Scientist: What sort of surface does this minibinder cover on its target, a Fic/DOC family protein from Cyclobacteriaceae?

Colleague: A mostly helical one with some adjoining loops, where leucines and aromatic side chains lie among serines and charged residues. All the structures and changes in binding we discuss are computed predictions, not measurements.

Scientist: The target sequence is: MDWLNHFAKGLELLDDYDHENLDKKGLSKRQANYPELSDYKMVILAMRSDFESGVFGKEKDGSFESAISQITKGFGDEDFYPTLEEKAATLLYLIVKNHGFVDGNKRIAAACFLLFLQSNDLLHNSEGISIISNDALASLTLFLASSKPDEMDTVKKLVISVLNRNN

The starting binder, 82 residues long, is: SEERLKKLEERLKKKFGRKFKRVKKEFKEPGLSDEEKRKVNEKFELLLTQVIFYVFADGDDDFDGISVKEFLSVLKRVIESV

This is the structural model for those sequences.
């Protein structure tokens, strides 16, 4: 039975994963608007609540800053991550995997991902609908955190595919 | 490894099988509007989120080390089996 003929967009990702048909490239090739490190840190500070640990957002080393810097890099006139979707997926992946905070890595990665999308007018599609639900973002972030090292390209393609298909 | 995956499949069927069956039944309705399809998809996304958290955030030691690839393969079989 082909259950995918009866389900909406979100289920296409599961079938595309099984058939190795995930999107490799983002759709948004326009010039990126990069938030400043201070913009990301302000978001992290704003996320603190009475229920977060006292070390939420405490950096262990420079790997958070490294992740933010990485998505801006390239050679000559060519970015390493040519589309907004590839930049966003790489940012999410690196913040989660670098584990640069004592506590809060997954939540911080998700928030920074959303800030990057917002700064590039990619947080909502042309109909004003959110490009990604909170549940989908939480699930993808947990997938990235749980992924094996040799699954990096696959889990980044899942993020790229969600962004492409919801735009 | 194969025994672990079979055990995961059985646990997911037991815990989530009826919920997946219900969502699949809702999608079988002929003539669904775009809005109705969107609402059923939201239910499915929520259910997927619950499964993912059960396995990777709240699961017991039996599921430690399950790869994303292995999980998605098992999940597809669970959804198709109901």
């Amino acid at each position: 039975m082909d259950w995918l003929n009866h389900f909406a967009k979100g289920l296409e990702l599961l079938d595309d994963y099984d058939h190795e048909n995930l999107d490799k490239k983002g759709l948004s090739k326009r010039q990126a608007n990069y938030p400043e490190l201070s913009d990301y840190k302000m978001v992290i500070l704003a996320m603190r609540s009475d229920f977060e640990s006292g070390v939420f957002g405490k950096e262990k080393d420079g790997s958070f800053e490294s992740a933010i810097s990485q998505i801006t890099k390239g050679f000559g006139d060519e970015d390493f991550y040519p589309t907004l979707e590839e930049k966003a997926a790489t940012l999410l992946y690196l913040i989660v995997k670098n584990h640069g905070f004592v506590d809060g890595n997954k939540r911080i990665a998700a928030a920074c991902f959303l800030l990057f999308l917002q700064s590039n007018d990619l947080l909502h599609n042309s109909e004003g609908i959110s490009i990604i639900s909170n549940d989908a973002l939480a699930s993808l972030t947990l997938f990235l955190a749980s992924s094996k090292p040799d699954e990096m390209d696959t889990v980044k393609k899942l993020v790229i595919s969600v962004l492409n298909r919801n735009n | 490894s194969e025994e672990r995956l079979k055990k995961l499949e059985e646990r997911l069927k037991k815990k989530f099988g009826r919920k997946f069956k219900r969502v699949k039944k809702e999608f079988k309705e002929p003539g669904l509007s775009d809005e109705e399809k969107r609402k059923v998809n939201e239910k499915f996304e929520l259910l997927l989120t619950q499964v993912i958290f059960y396995v990777f955030a709240d699961g017991d030691d039996d599921f430690d080390g399950i790869s994303v690839k292995e999980f998605l393969s098992v999940l597809k079989r669970v959804i198709e089996s109901v």

What does T49L do in the binder's second helix?

Colleague: Predicted affinity decreases. A small hydroxyl-bearing side chain gives way to a larger nonpolar one, but neither version can be placed reliably on the target, so contacts offer no explanation. The start remains the parent sequence, meaning the best design so far, on which each variant is built.

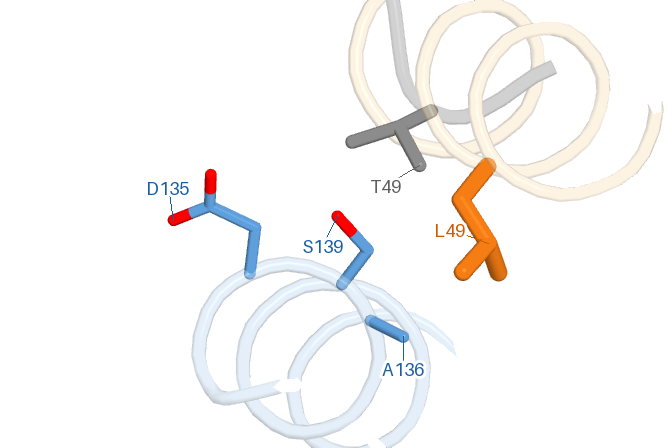
The binder's T49L replacement, with the old side chain in gray, the new one in orange, and target residues D135, A136 and S139 in blue. These views use one predicted model apiece and draw its polar contacts as dashes; the discussion ignores those that don't recur across predictions.

Scientist: And I52S, in the same helix?

Colleague: It also lowers predicted affinity. Serine removes hydrophobic bulk, but with the binding geometry uncertain before and after, I can't tie that to the interface.

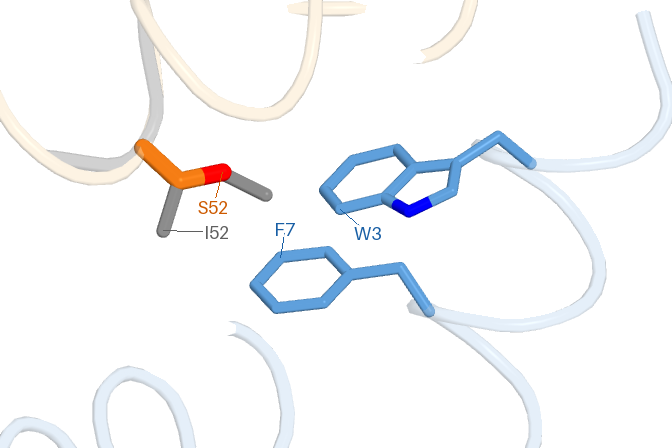
I52S with target W3 and F7, the parent overlaid on the variant's pose.

Scientist: What about F71V, in the third helix?

Colleague: Predicted affinity falls. An aromatic ring becomes a short branched side chain, again with no dependable picture of the complex to interpret.

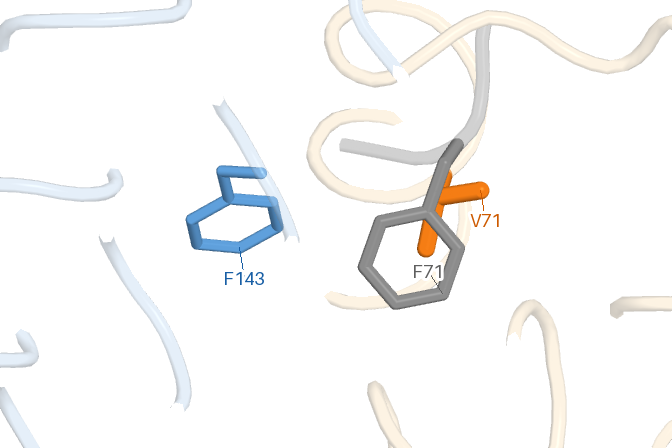
F71V shown with target F143.

Scientist: How does K24R fare in the first helix?

Colleague: Predicted affinity is essentially unchanged. Both side chains are long and positively charged, and the binder's placement stays unresolved. The parent sequence keeps its lysine.

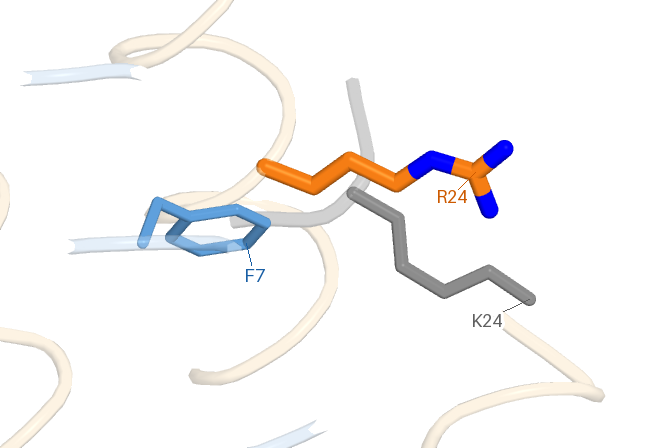
K24R shown with target F7.

Scientist: And F56Y, in the second helix?

Colleague: That variant has lower predicted affinity. Tyrosine adds just a hydroxyl to the ring, but neither model is certain enough to say what that group meets.

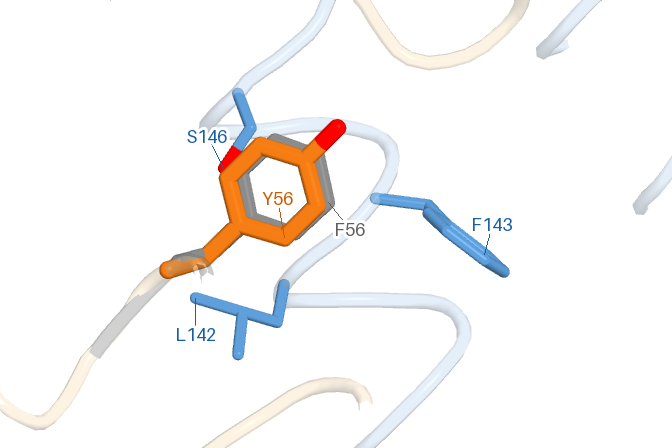
F56Y with target L142, F143 and S146.

Scientist: What happens with L46S and A57E together, both in the second helix?

Colleague: Predicted affinity increases greatly, and the binder now has a credible position on the target. Its S46 grazes target D135, while its E57 lightly contacts target K106 and L142. Glutamate may suit the nearby positive lysine, and serine may be a better neighbor for aspartate than leucine is. Since they arrive together, neither can take the credit alone. Both enter the parent sequence.

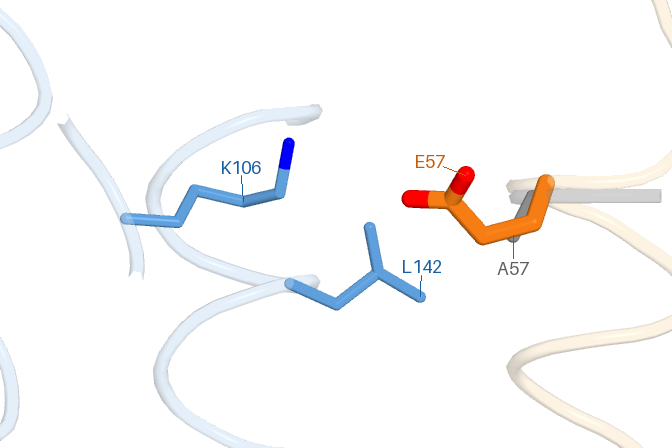
A57E with target K106 and L142.

Scientist: What does F71V do on this background?

Colleague: It causes a large decrease in predicted affinity. In the parent sequence, F71 rests against target F143, whereas the valine variant has no reliable placement. Valine is probably too short to replace that contact between aromatic rings, which would fit its poor showing on both backgrounds.

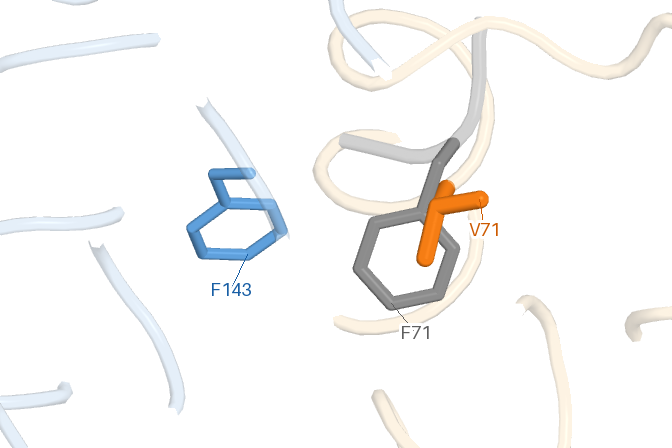
F71V with the target's F143.

Scientist: How about N41V, in the second helix?

Colleague: Predicted affinity drops sharply. Binder N41 lies against target K9, but valine meets target H6 instead. Farther away, binder V68 loses target V155, and binder K69 loses its packing with target E151. A nonpolar, branched residue here seems to disturb the fit well beyond its own neighborhood.

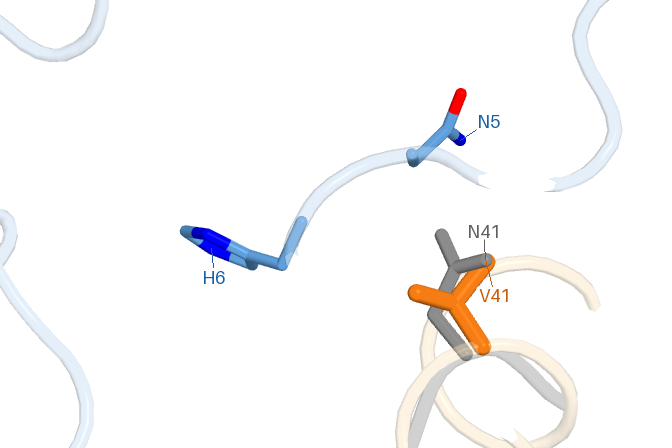
N41V with target N5 and H6, the parent overlaid on the variant's pose.

Scientist: And E57H in the second helix, combined with I79F in the third?

Colleague: Together they decrease predicted affinity substantially. Histidine keeps a faint contact with target L142 but loses the one with K106. Binder I79 only brushes target L14, whereas phenylalanine settles against target W3 and L11. Binder K69 also stops packing against target E151. Losing the negative charge could hurt, as could accommodating the larger ring, and this variant can't separate the two.

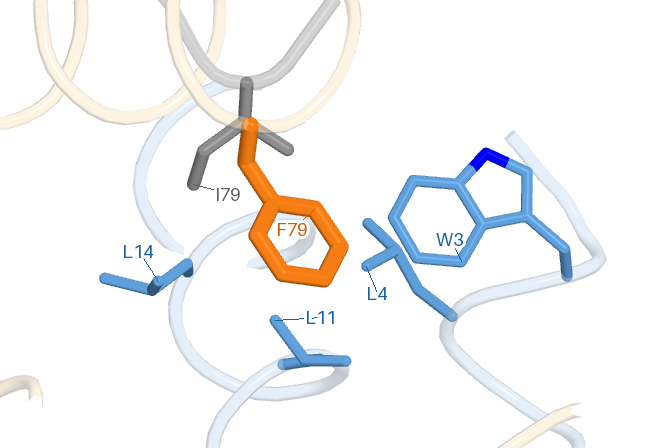
I79F with target W3, L4, L11 and L14.

Scientist: What comes of L72F, in the third helix?

Colleague: A decrease in predicted affinity. Binder L72 nestles among target L14, Y17 and F143. Phenylalanine keeps those partners and also reaches target L158, but the packing between binder K69 and target E151 disappears. My inference is that leucine already fills this hydrophobic space, and extra bulk displaces its neighbors.

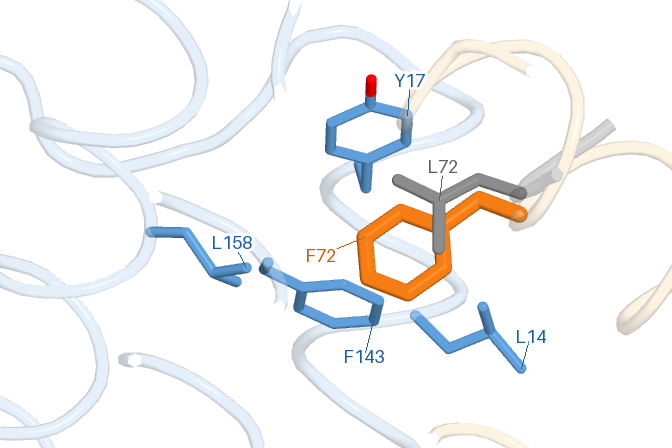
L72F with target L14, Y17, F143 and L158.

Scientist: What does I52S do now that the parent sequence carries S46 and E57?

Colleague: Predicted affinity rises sharply, and the replacement is kept. Isoleucine presses against target L142 and F143, while serine only skims those two and S139. Elsewhere, binder R38 gains contact with target I129, and binder F53 loses target A138. A smaller residue may let the helix seat differently, though the local contacts don't explain so large a gain. The same replacement lowers predicted affinity in the starting design, so any benefit appears to depend on one or both of the earlier changes.

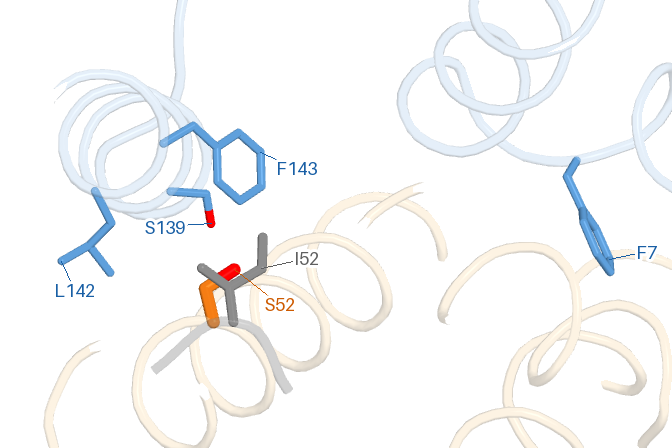
I52S with target F7, S139, L142 and F143.

Scientist: And V68Y, in the third helix?

Colleague: There is a steep decrease in predicted affinity. Binder V68 fits among target F143, S146, S147 and V155, and its backbone hydrogen-bonds to target E151. With tyrosine, the binder can no longer be positioned with confidence. The site is probably too tight for such a large ring.

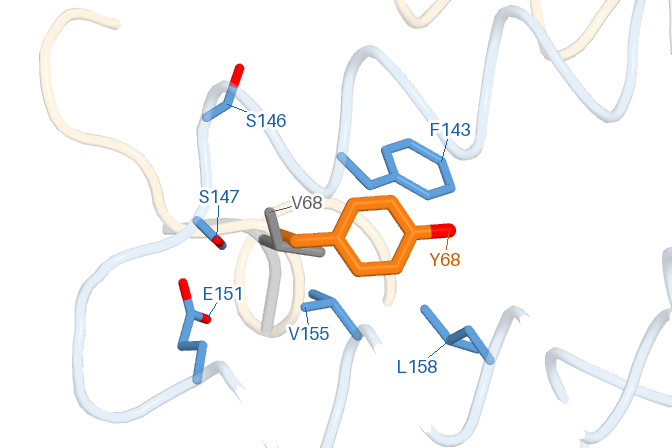
V68Y overlaid on the parent's pose, with target F143, S146, S147, E151, V155 and L158.

Scientist: What about S73L, farther along that helix?

Colleague: Predicted affinity decreases greatly. Serine makes a glancing contact with target Y17, while leucine finds no consistent partner. The binder shifts, separating its F27 from target A8 and its F44 from target G10, and breaking the hydrogen bond from its N41 to the backbone of target K9. Those losses may account for the result, but why such a peripheral residue moves the binder is unclear.

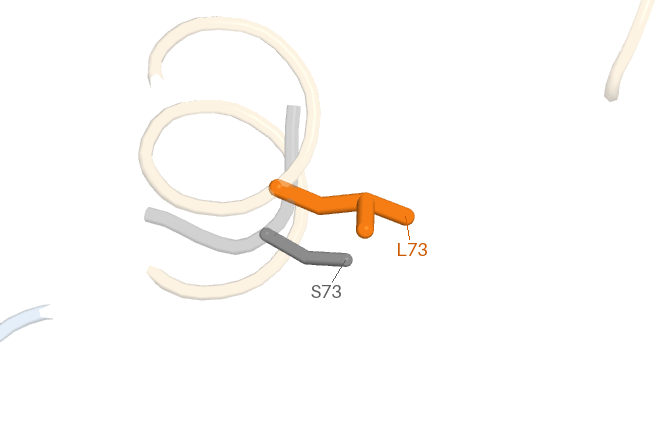
S73L, with no target residue near enough to be drawn.

Scientist: How does the F27Q variant compare, with its change in the first helix?

Colleague: Its predicted affinity is far lower. Binder F27 covers target loop residues F7 and A8, while glutamine keeps only F7. The binder shifts here too, so its F44 leaves target G10 and L11 and its N41 loses the hydrogen bond to target K9. The ring probably steadies this region in a way a flexible, polar side chain cannot.

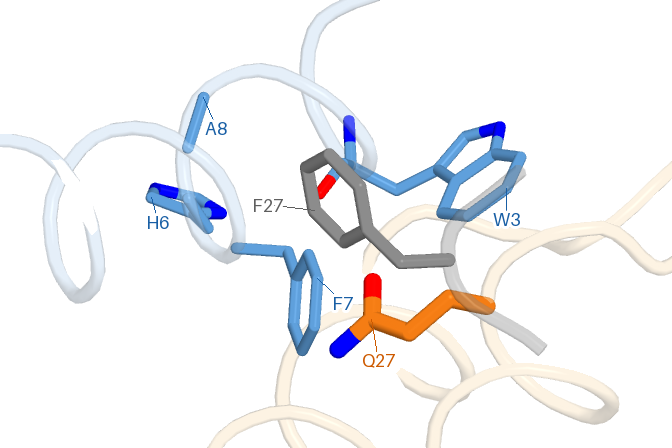
F27Q with target W3, H6, F7 and A8.

Scientist: And T49L, on the current parent sequence?

Colleague: Predicted affinity increases, so leucine is carried forward. Threonine touches target D135 and hydrogen-bonds to its backbone and to target S139. Leucine gives up those bonds and lies against target D135 and A138. Binder N41 also loses its hydrogen bond to target K9, and binder F53 leaves target L142. Nonpolar packing apparently outweighs these losses, but presumably only once the other replacements have positioned the helix, since T49L decreases predicted affinity in the starting design.

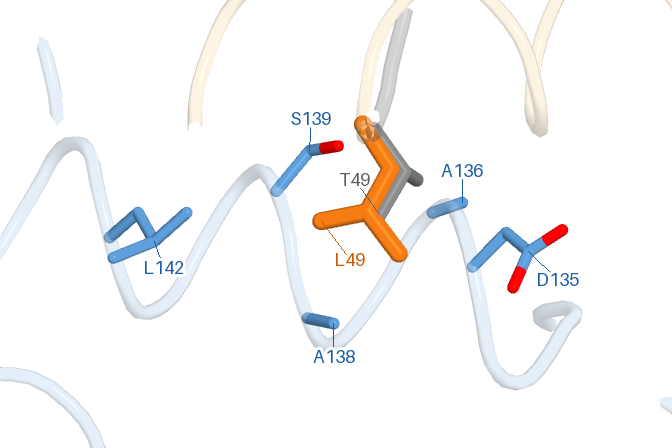
T49L with target D135, A136, A138, S139 and L142.

Scientist: Which design comes out best overall?

Colleague: The one carrying L46S, T49L, I52S and A57E, all in the second helix. Its predicted affinity is far above that of the start, and its interface is modelled with confidence.

Its sequence is: SEERLKKLEERLKKKFGRKFKRVKKEFKEPGLSDEEKRKVNEKFESLLLQVSFYVFEDGDDDFDGISVKEFLSVLKRVIESV

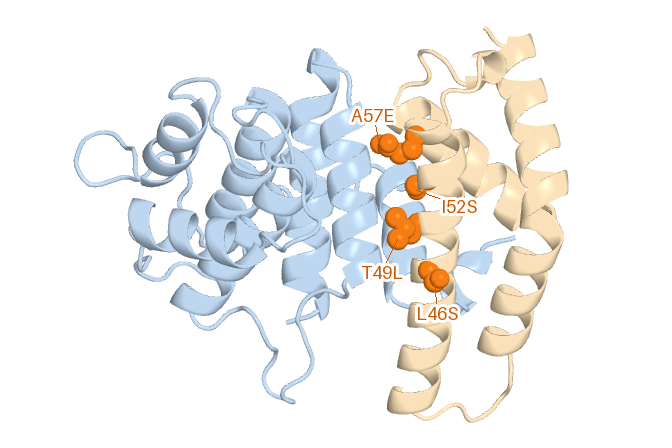
The whole final complex, with the target in pale blue, the binder in pale orange, and the side chains changed by L46S, T49L, I52S and A57E as orange spheres.

Scientist: So what does this target want from a binder?

Colleague: The predictions favor closely fitted hydrophobic side chains around target F143: aromatic rings at binder positions 56 and 71, a compact valine at 68 and leucine at 72. Binder F27 and F44 cover another patch, formed by target F7, A8, G10 and L11, while binder L48 and L49 lie along target D135, A138 and S139.

Polar contacts surround that packing. In the final model, binder E57 forms a salt bridge with target K106, and binder K76 forms one with target D18. Binder E45 hydrogen-bonds to target S133, and the binder's backbone bonds to target K148 and E151. None of these is tested in isolation.

In the binder's second helix, the predictions favor serine at 46 and glutamate at 57 as a pair, then a small serine at 52, and leucine at 49 with those in place. They disfavor larger rings at 68 or 72, valine at 41 or 71, glutamine at 27, leucine at 73, and H57 combined with F79. Tyrosine at 56 is disfavored too, though it is tried only in the starting design, and positions 49 and 52 show how much a predicted preference can depend on the surrounding sequence.